Biochemist: The target is bacterioferritin, a bacterial iron-storage protein: MDKRLLDILNDSIARELAATIQYMWQHVMVKGLESPEIAEIFKKTSIVEMKHAEKFAERLDYFNGVPTTIPAKIQVGGDTRKMLQDNLAIEREAIELYKKAIKLCVELDDPVTRLMYEEILTDEEDHEYTFSTILGE

The starting nanobody is: EVQLVESGGGVVQPGGSLRLSCAASGSPLSIRPVAWYRQAPGKQRELVALITREDSTYSADSVKGRFTISRVNAKDTVYLQMNSLRPEDTALYYCYMVLRRGGEVVHYWGQGTLVTVSS

Where do they meet?

Structural biologist: On a helical surface, where target Ile38, Ile41, Tyr129 and Ile134 lie among acidic residues such as Glu37, Glu125 and Asp126. Numbering is sequential along each chain. All structures and binding effects here come from computation, not measurement.

Biochemist: What affinity change is expected for the candidate with p.Arg100Trp and p.His107Arg, both in CDR3?

Structural biologist: None to speak of. Trp100 still packs against target Glu125 but gives up arginine's salt bridge. Neither residue at 107 makes lasting contact. We keep the starting design.

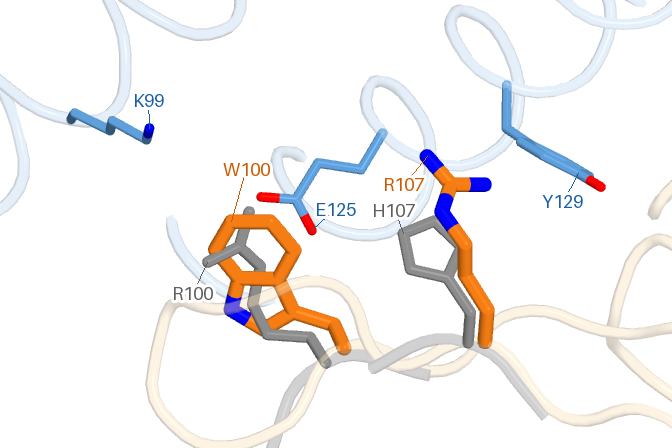
Swaps p.Arg100Trp and p.His107Arg with target Lys99, Glu125 and Tyr129; old side chains are gray, new ones orange and target residues blue. Dashes in these pictures mark polar contacts in a single prediction; the text follows the consensus of the predictions, so the two can differ.

Biochemist: What do p.Arg53Asn and p.Tyr58Asp, in CDR2, do to the complex?

Structural biologist: They are predicted to weaken it greatly. Arg53 pairs with target Asp123 and Asp126, and Tyr58 covers target Ile38 and Ile134. No reliable pose emerges, but losing a positive charge and putting a carboxylate beside hydrophobic residues could both hurt.

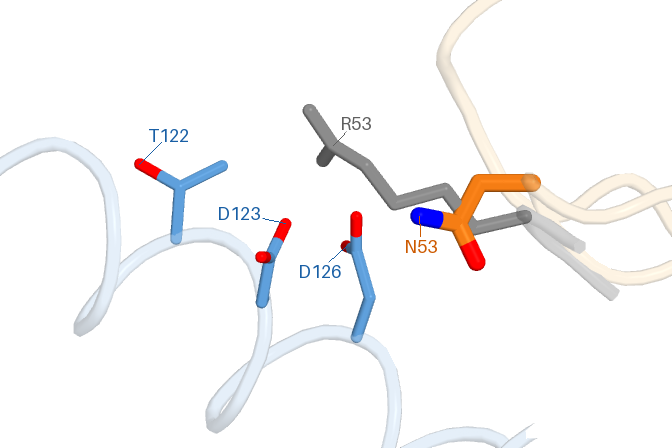
Swap p.Arg53Asn, overlaid on the earlier pose, with target Thr122, Asp123 and Asp126.

Biochemist: Is binding better after p.Pro33Lys in CDR1 with p.Tyr58Phe?

Structural biologist: No, it's predicted to be worse. Pro33 rests on target Asp126, whereas lysine hydrogen-bonds to Thr133. Phe58 keeps both isoleucine contacts, but binder Leu50 shifts from target Thr130 and Ile134 to Thr133, and binder Thr52 leaves Ile41. The fit seems disturbed.

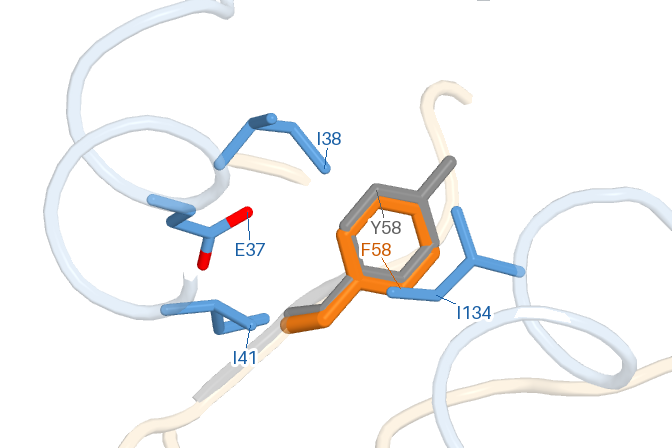
Swap p.Tyr58Phe with target Glu37, Ile38, Ile41 and Ile134.

Biochemist: Sort p.Tyr96Pro with p.Arg100Trp, both in CDR3: stronger binder, weaker binder or no change?

Structural biologist: A much stronger binder, by prediction. Trp100 trades the salt bridge for broader packing on target Ile95, Glu125 and Glu128, and binder Tyr58 gains contact with Glu34. Position 96 has no stable contact either way. Since tryptophan brought no gain alongside Arg107, proline may help by shaping the loop, though neither swap is isolated. This becomes the best design so far.

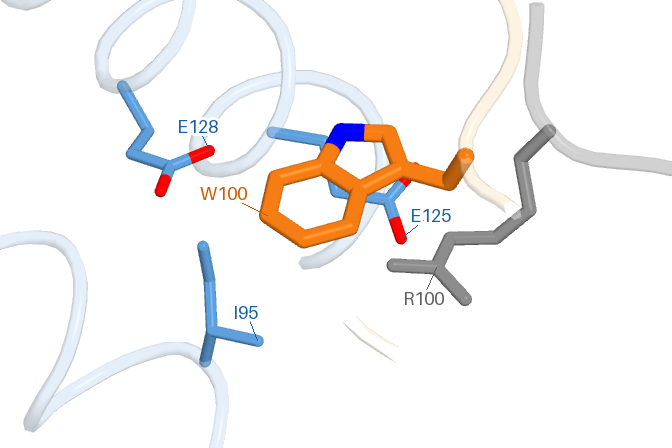
Swap p.Arg100Trp, with the old binder overlaid on the new pose, beside target Ile95, Glu125 and Glu128.

Biochemist: Do p.Asp55Thr in CDR2 and p.Gly103Pro in CDR3 leave that design's affinity intact?

Structural biologist: No, predicted affinity drops. Either residue at 55 only grazes target Lys44, and proline loses glycine's faint contact with Lys99. The contacts explain little; proline may restrict the loop.

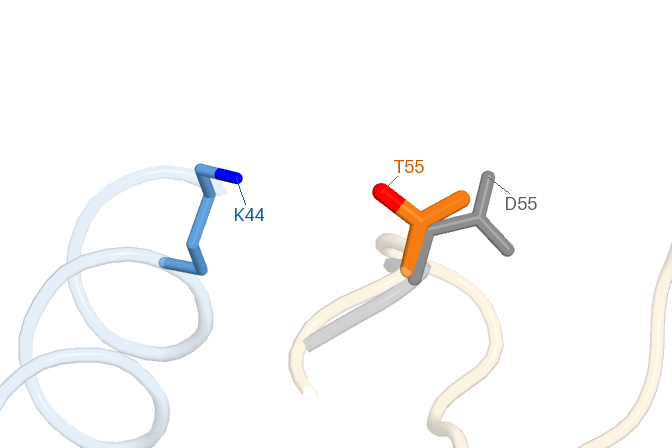
Swap p.Asp55Thr with target Lys44.

Biochemist: Is binding preserved, improved or reduced following p.Tyr58Ile and, in CDR3, p.Val105Arg?

Structural biologist: Preserved, in the model. Ile58 loses tyrosine's hydrogen bond to target Glu34 but packs on Glu37, Ile38, Ile41 and Ile134. Arg105 exchanges packing on target Tyr129 for a salt bridge to Glu128 and a hydrogen bond to Ser132, while approaching the like-charged Arg92. Binder Ser59 loses a hydrogen bond to Glu37. Gains and losses may cancel, and neither swap is kept.

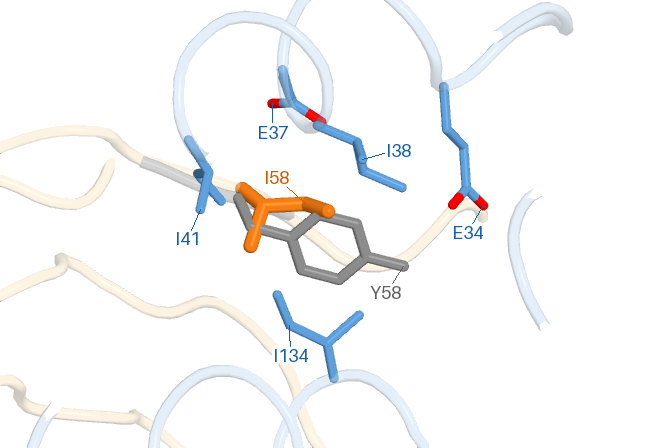
Swap p.Tyr58Ile with target Glu34, Glu37, Ile38, Ile41 and Ile134.

Biochemist: What affinity change is expected from p.Glu54Gly in CDR2 with p.Val98Asp in CDR3?

Structural biologist: A large decrease. Glu54 packs on target Lys44 and Val48, with a backbone hydrogen bond to Lys44; glycine hardly reaches Lys44. Binder Ser56 also leaves target Ile41. Asp98 retains valine's contact with target Tyr129 and adds a hydrogen bond, but shielding a charge from water there may be costly.

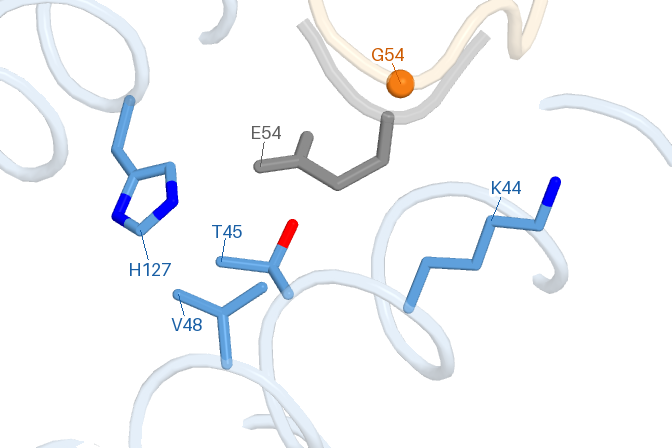
Swap p.Glu54Gly with target Lys44, Thr45, Val48 and His127.

Biochemist: What do p.Leu50Trp and p.Ser59Pro, in CDR2, do to the strength of the complex?

Structural biologist: They weaken it sharply in the prediction, leaving the placement uncertain. Leu50 fits against target Thr130 and Ile134, where tryptophan may be too bulky. Ser59 hydrogen-bonds to target Glu37, including through its backbone, and proline has neither a hydroxyl nor an amide hydrogen.

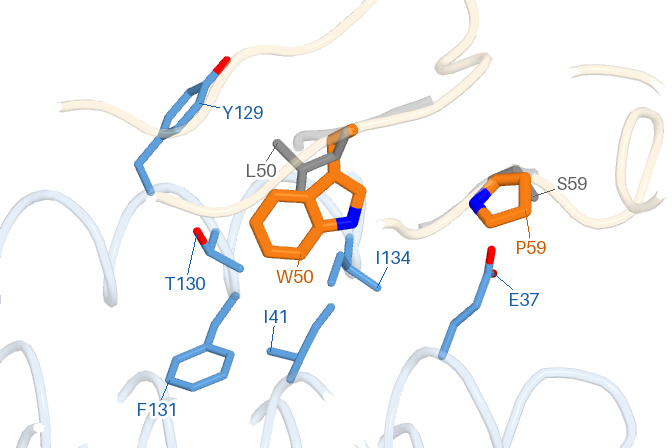
Swaps p.Leu50Trp and p.Ser59Pro, overlaid on the earlier pose, with target Glu37, Ile41, Tyr129, Thr130, Phe131 and Ile134.

Biochemist: Is binding better with p.Thr57Asp, also in CDR2, and p.Ser59Pro?

Structural biologist: No, it's computed to be far worse, again without a trustworthy pose. Thr57 skims target Glu37 and Ile41, so aspartate could repel the glutamate. Pro59 is common to both candidates, which makes it a suspect, but it never appears alone.

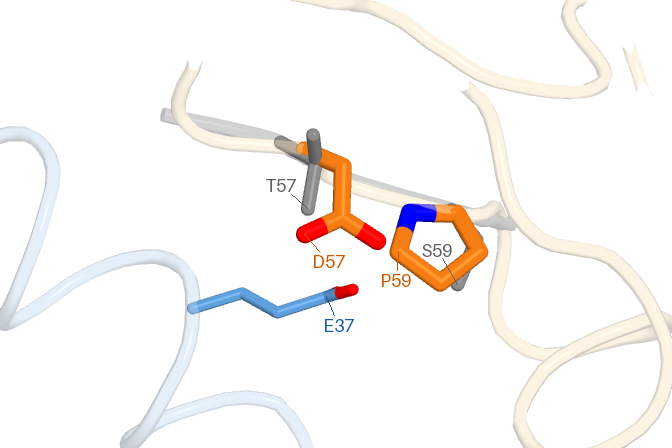
Swaps p.Thr57Asp and p.Ser59Pro, overlaid on the earlier pose, with target Glu37.

Biochemist: Stronger, weaker or unchanged: where does p.Arg32Tyr in CDR1 with p.Arg53Pro belong?

Structural biologist: Among the predicted weaker binders. Both arginines form salt bridges with target Asp126, and Arg53 also with Asp123. Their replacements merely brush Asp126, suggesting that this patch prefers positive partners. Binder Leu50 also moves from target Ile134 to Thr133, and Thr52 loses Ile41.

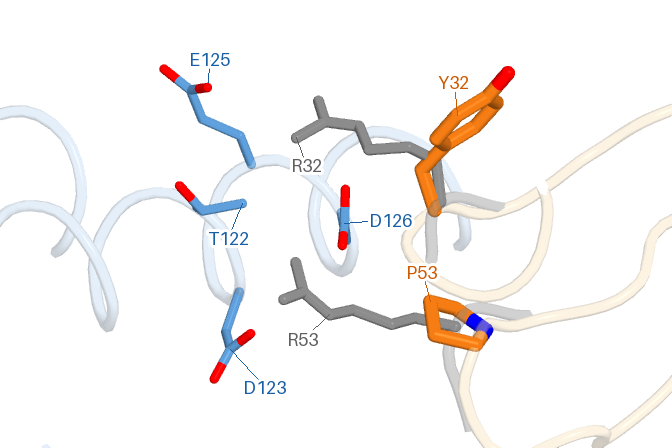
Swaps p.Arg32Tyr and p.Arg53Pro with target Thr122, Asp123, Glu125 and Asp126.

Biochemist: Does affinity stay intact with p.Pro33Arg and p.Ala35Phe, in CDR1?

Structural biologist: No, the modelled affinity falls steeply. Pro33 sits against target Asp126 and Tyr129, while Ala35 just reaches Tyr129 and Thr133. Two large side chains may crowd that space, although no dependable pose shows it.

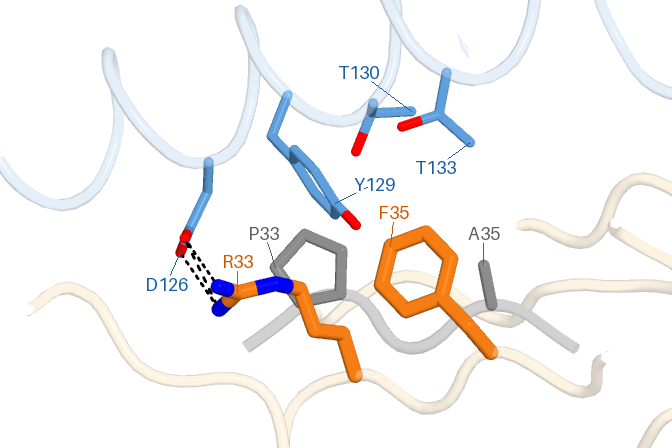
Swaps p.Pro33Arg and p.Ala35Phe, overlaid on the earlier pose, with target Asp126, Tyr129, Thr130 and Thr133.

Biochemist: Is binding preserved, improved or reduced following p.Val105Ser and p.His107Arg?

Structural biologist: Improved, according to the prediction. Ser105 keeps valine's packing on target Tyr129 and adds hydrogen bonds to Glu128 and Ser132. His107 scarcely meets Tyr129, whereas arginine lies against it and hydrogen-bonds to target Ser132 and Thr133. Binder Tyr58 also gains packing on Glu37. The pair seems to suit this polar stretch, and it carries forward into the best design so far.

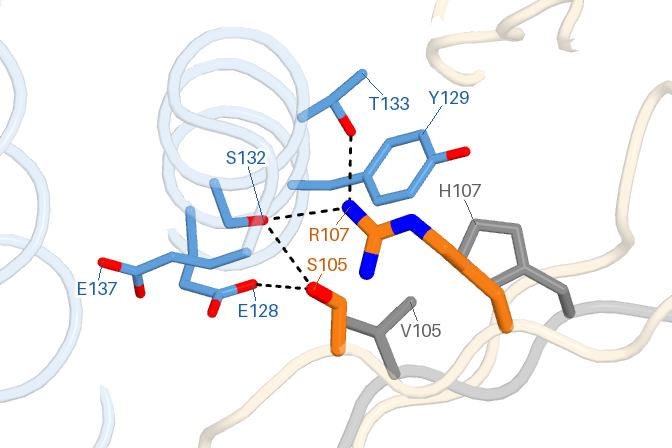
Swaps p.Val105Ser and p.His107Arg with target Glu128, Tyr129, Ser132, Thr133 and Glu137.

Biochemist: What affinity change is expected for p.Pro33Lys with p.Tyr58Met?

Structural biologist: A large decrease. Lys33 keeps proline's contacts and even adds a salt bridge to target Asp126. Met58 retains the packing but loses the hydrogen bond to target Glu34, and binder Leu50 leaves Thr130. Ile58 lacks that bond too, without an overall penalty, so losing proline's compact, rigid ring may matter more.

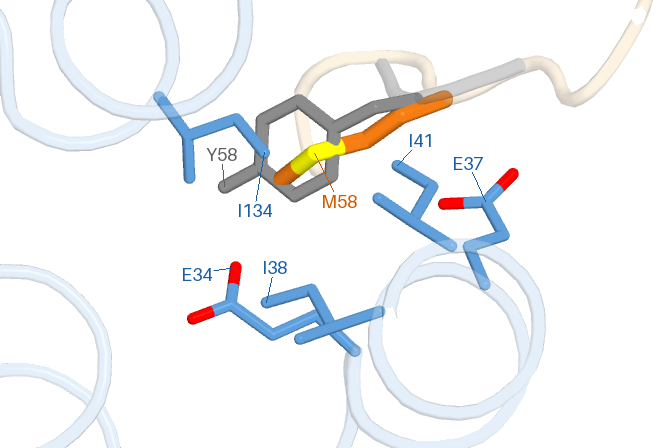
Swap p.Tyr58Met with target Glu34, Glu37, Ile38, Ile41 and Ile134.

Biochemist: What do p.Thr52Asp in CDR2 and p.Ser105Gly do to the complex?

Structural biologist: The prediction is that they weaken it. Thr52 packs on target Ile41, which aspartate only grazes, and Gly105 keeps none of serine's contacts. Binder Arg107 also loses target Ser132, Leu50 loses Ile134, and Tyr58 loses Glu37. Both regions appear to loosen.

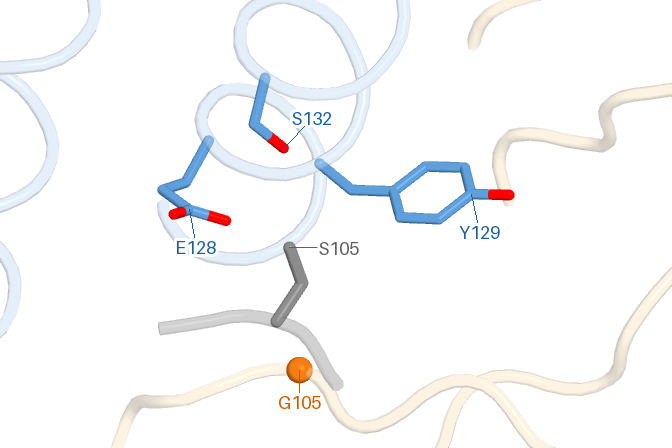
Swap p.Ser105Gly with target Glu128, Tyr129 and Ser132.

Biochemist: Is binding better after p.Arg53Thr and, in CDR3, p.Gly102Trp?

Structural biologist: No, it's predicted to be much worse, with no clear pose. Threonine cannot replace the salt bridges to target Asp123 and Asp126, and tryptophan may fit poorly where glycine skirts target Lys99. Every candidate lacking Arg53 loses ground, though each carries a second swap.

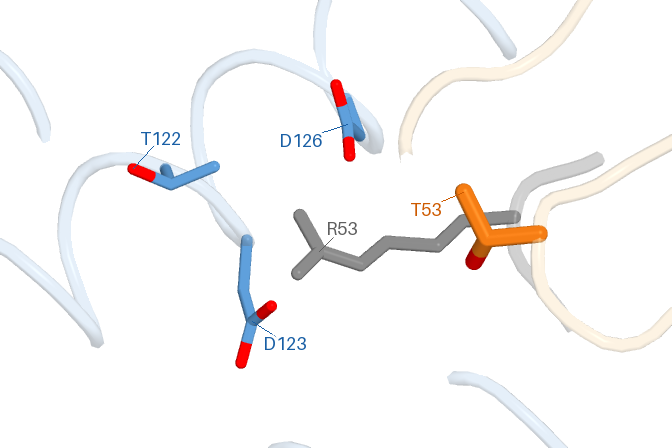
Swap p.Arg53Thr, overlaid on the earlier pose, with target Thr122, Asp123 and Asp126.

Biochemist: Which design is best overall?

Structural biologist: The one combining p.Tyr96Pro, p.Arg100Trp, p.Val105Ser and p.His107Arg. It has a confidently modelled interface and is predicted to bind far better than the start: EVQLVESGGGVVQPGGSLRLSCAASGSPLSIRPVAWYRQAPGKQRELVALITREDSTYSADSVKGRFTISRVNAKDTVYLQMNSLRPEDTALYYCPMVLWRGGESVRYWGQGTLVTVSS

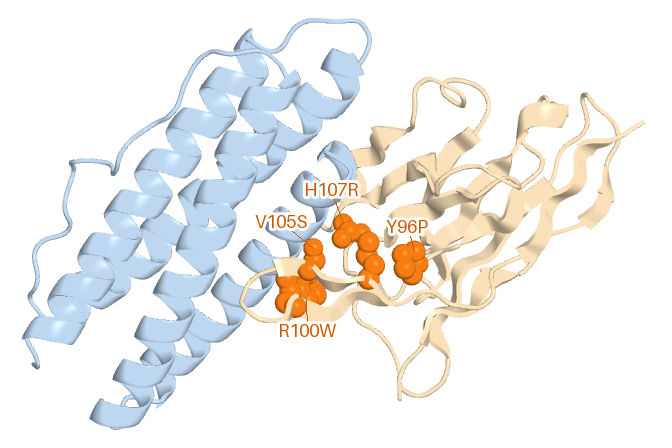
The final complex, with the target pale blue, the binder pale orange and side chains differing from the start as orange spheres.

Biochemist: So what does this target want from a binder?

Structural biologist: The predictions favor arginines at binder positions 32 and 53, facing the acidic patch around target Asp126, and compact residues at 33 and 35. Binder Leu50, Thr52 and Tyr58 cover the target's isoleucines, with Ile58 tolerated alongside Arg105. Binder Glu54 rests against target Lys44, while Ser59 and framework Lys64 engage Glu37.

In CDR3, they favor Pro96 together with Trp100, nonpolar Val98 against target Tyr129, and Ser105 with Arg107 to hydrogen-bond along target Glu128, Ser132 and Thr133. With the caution that all swaps come in pairs, they argue against aspartate beside hydrophobic surfaces, extra bulk at 33, 35, 50 or 102, proline at 59 or 103, and glycine at 54 or 105.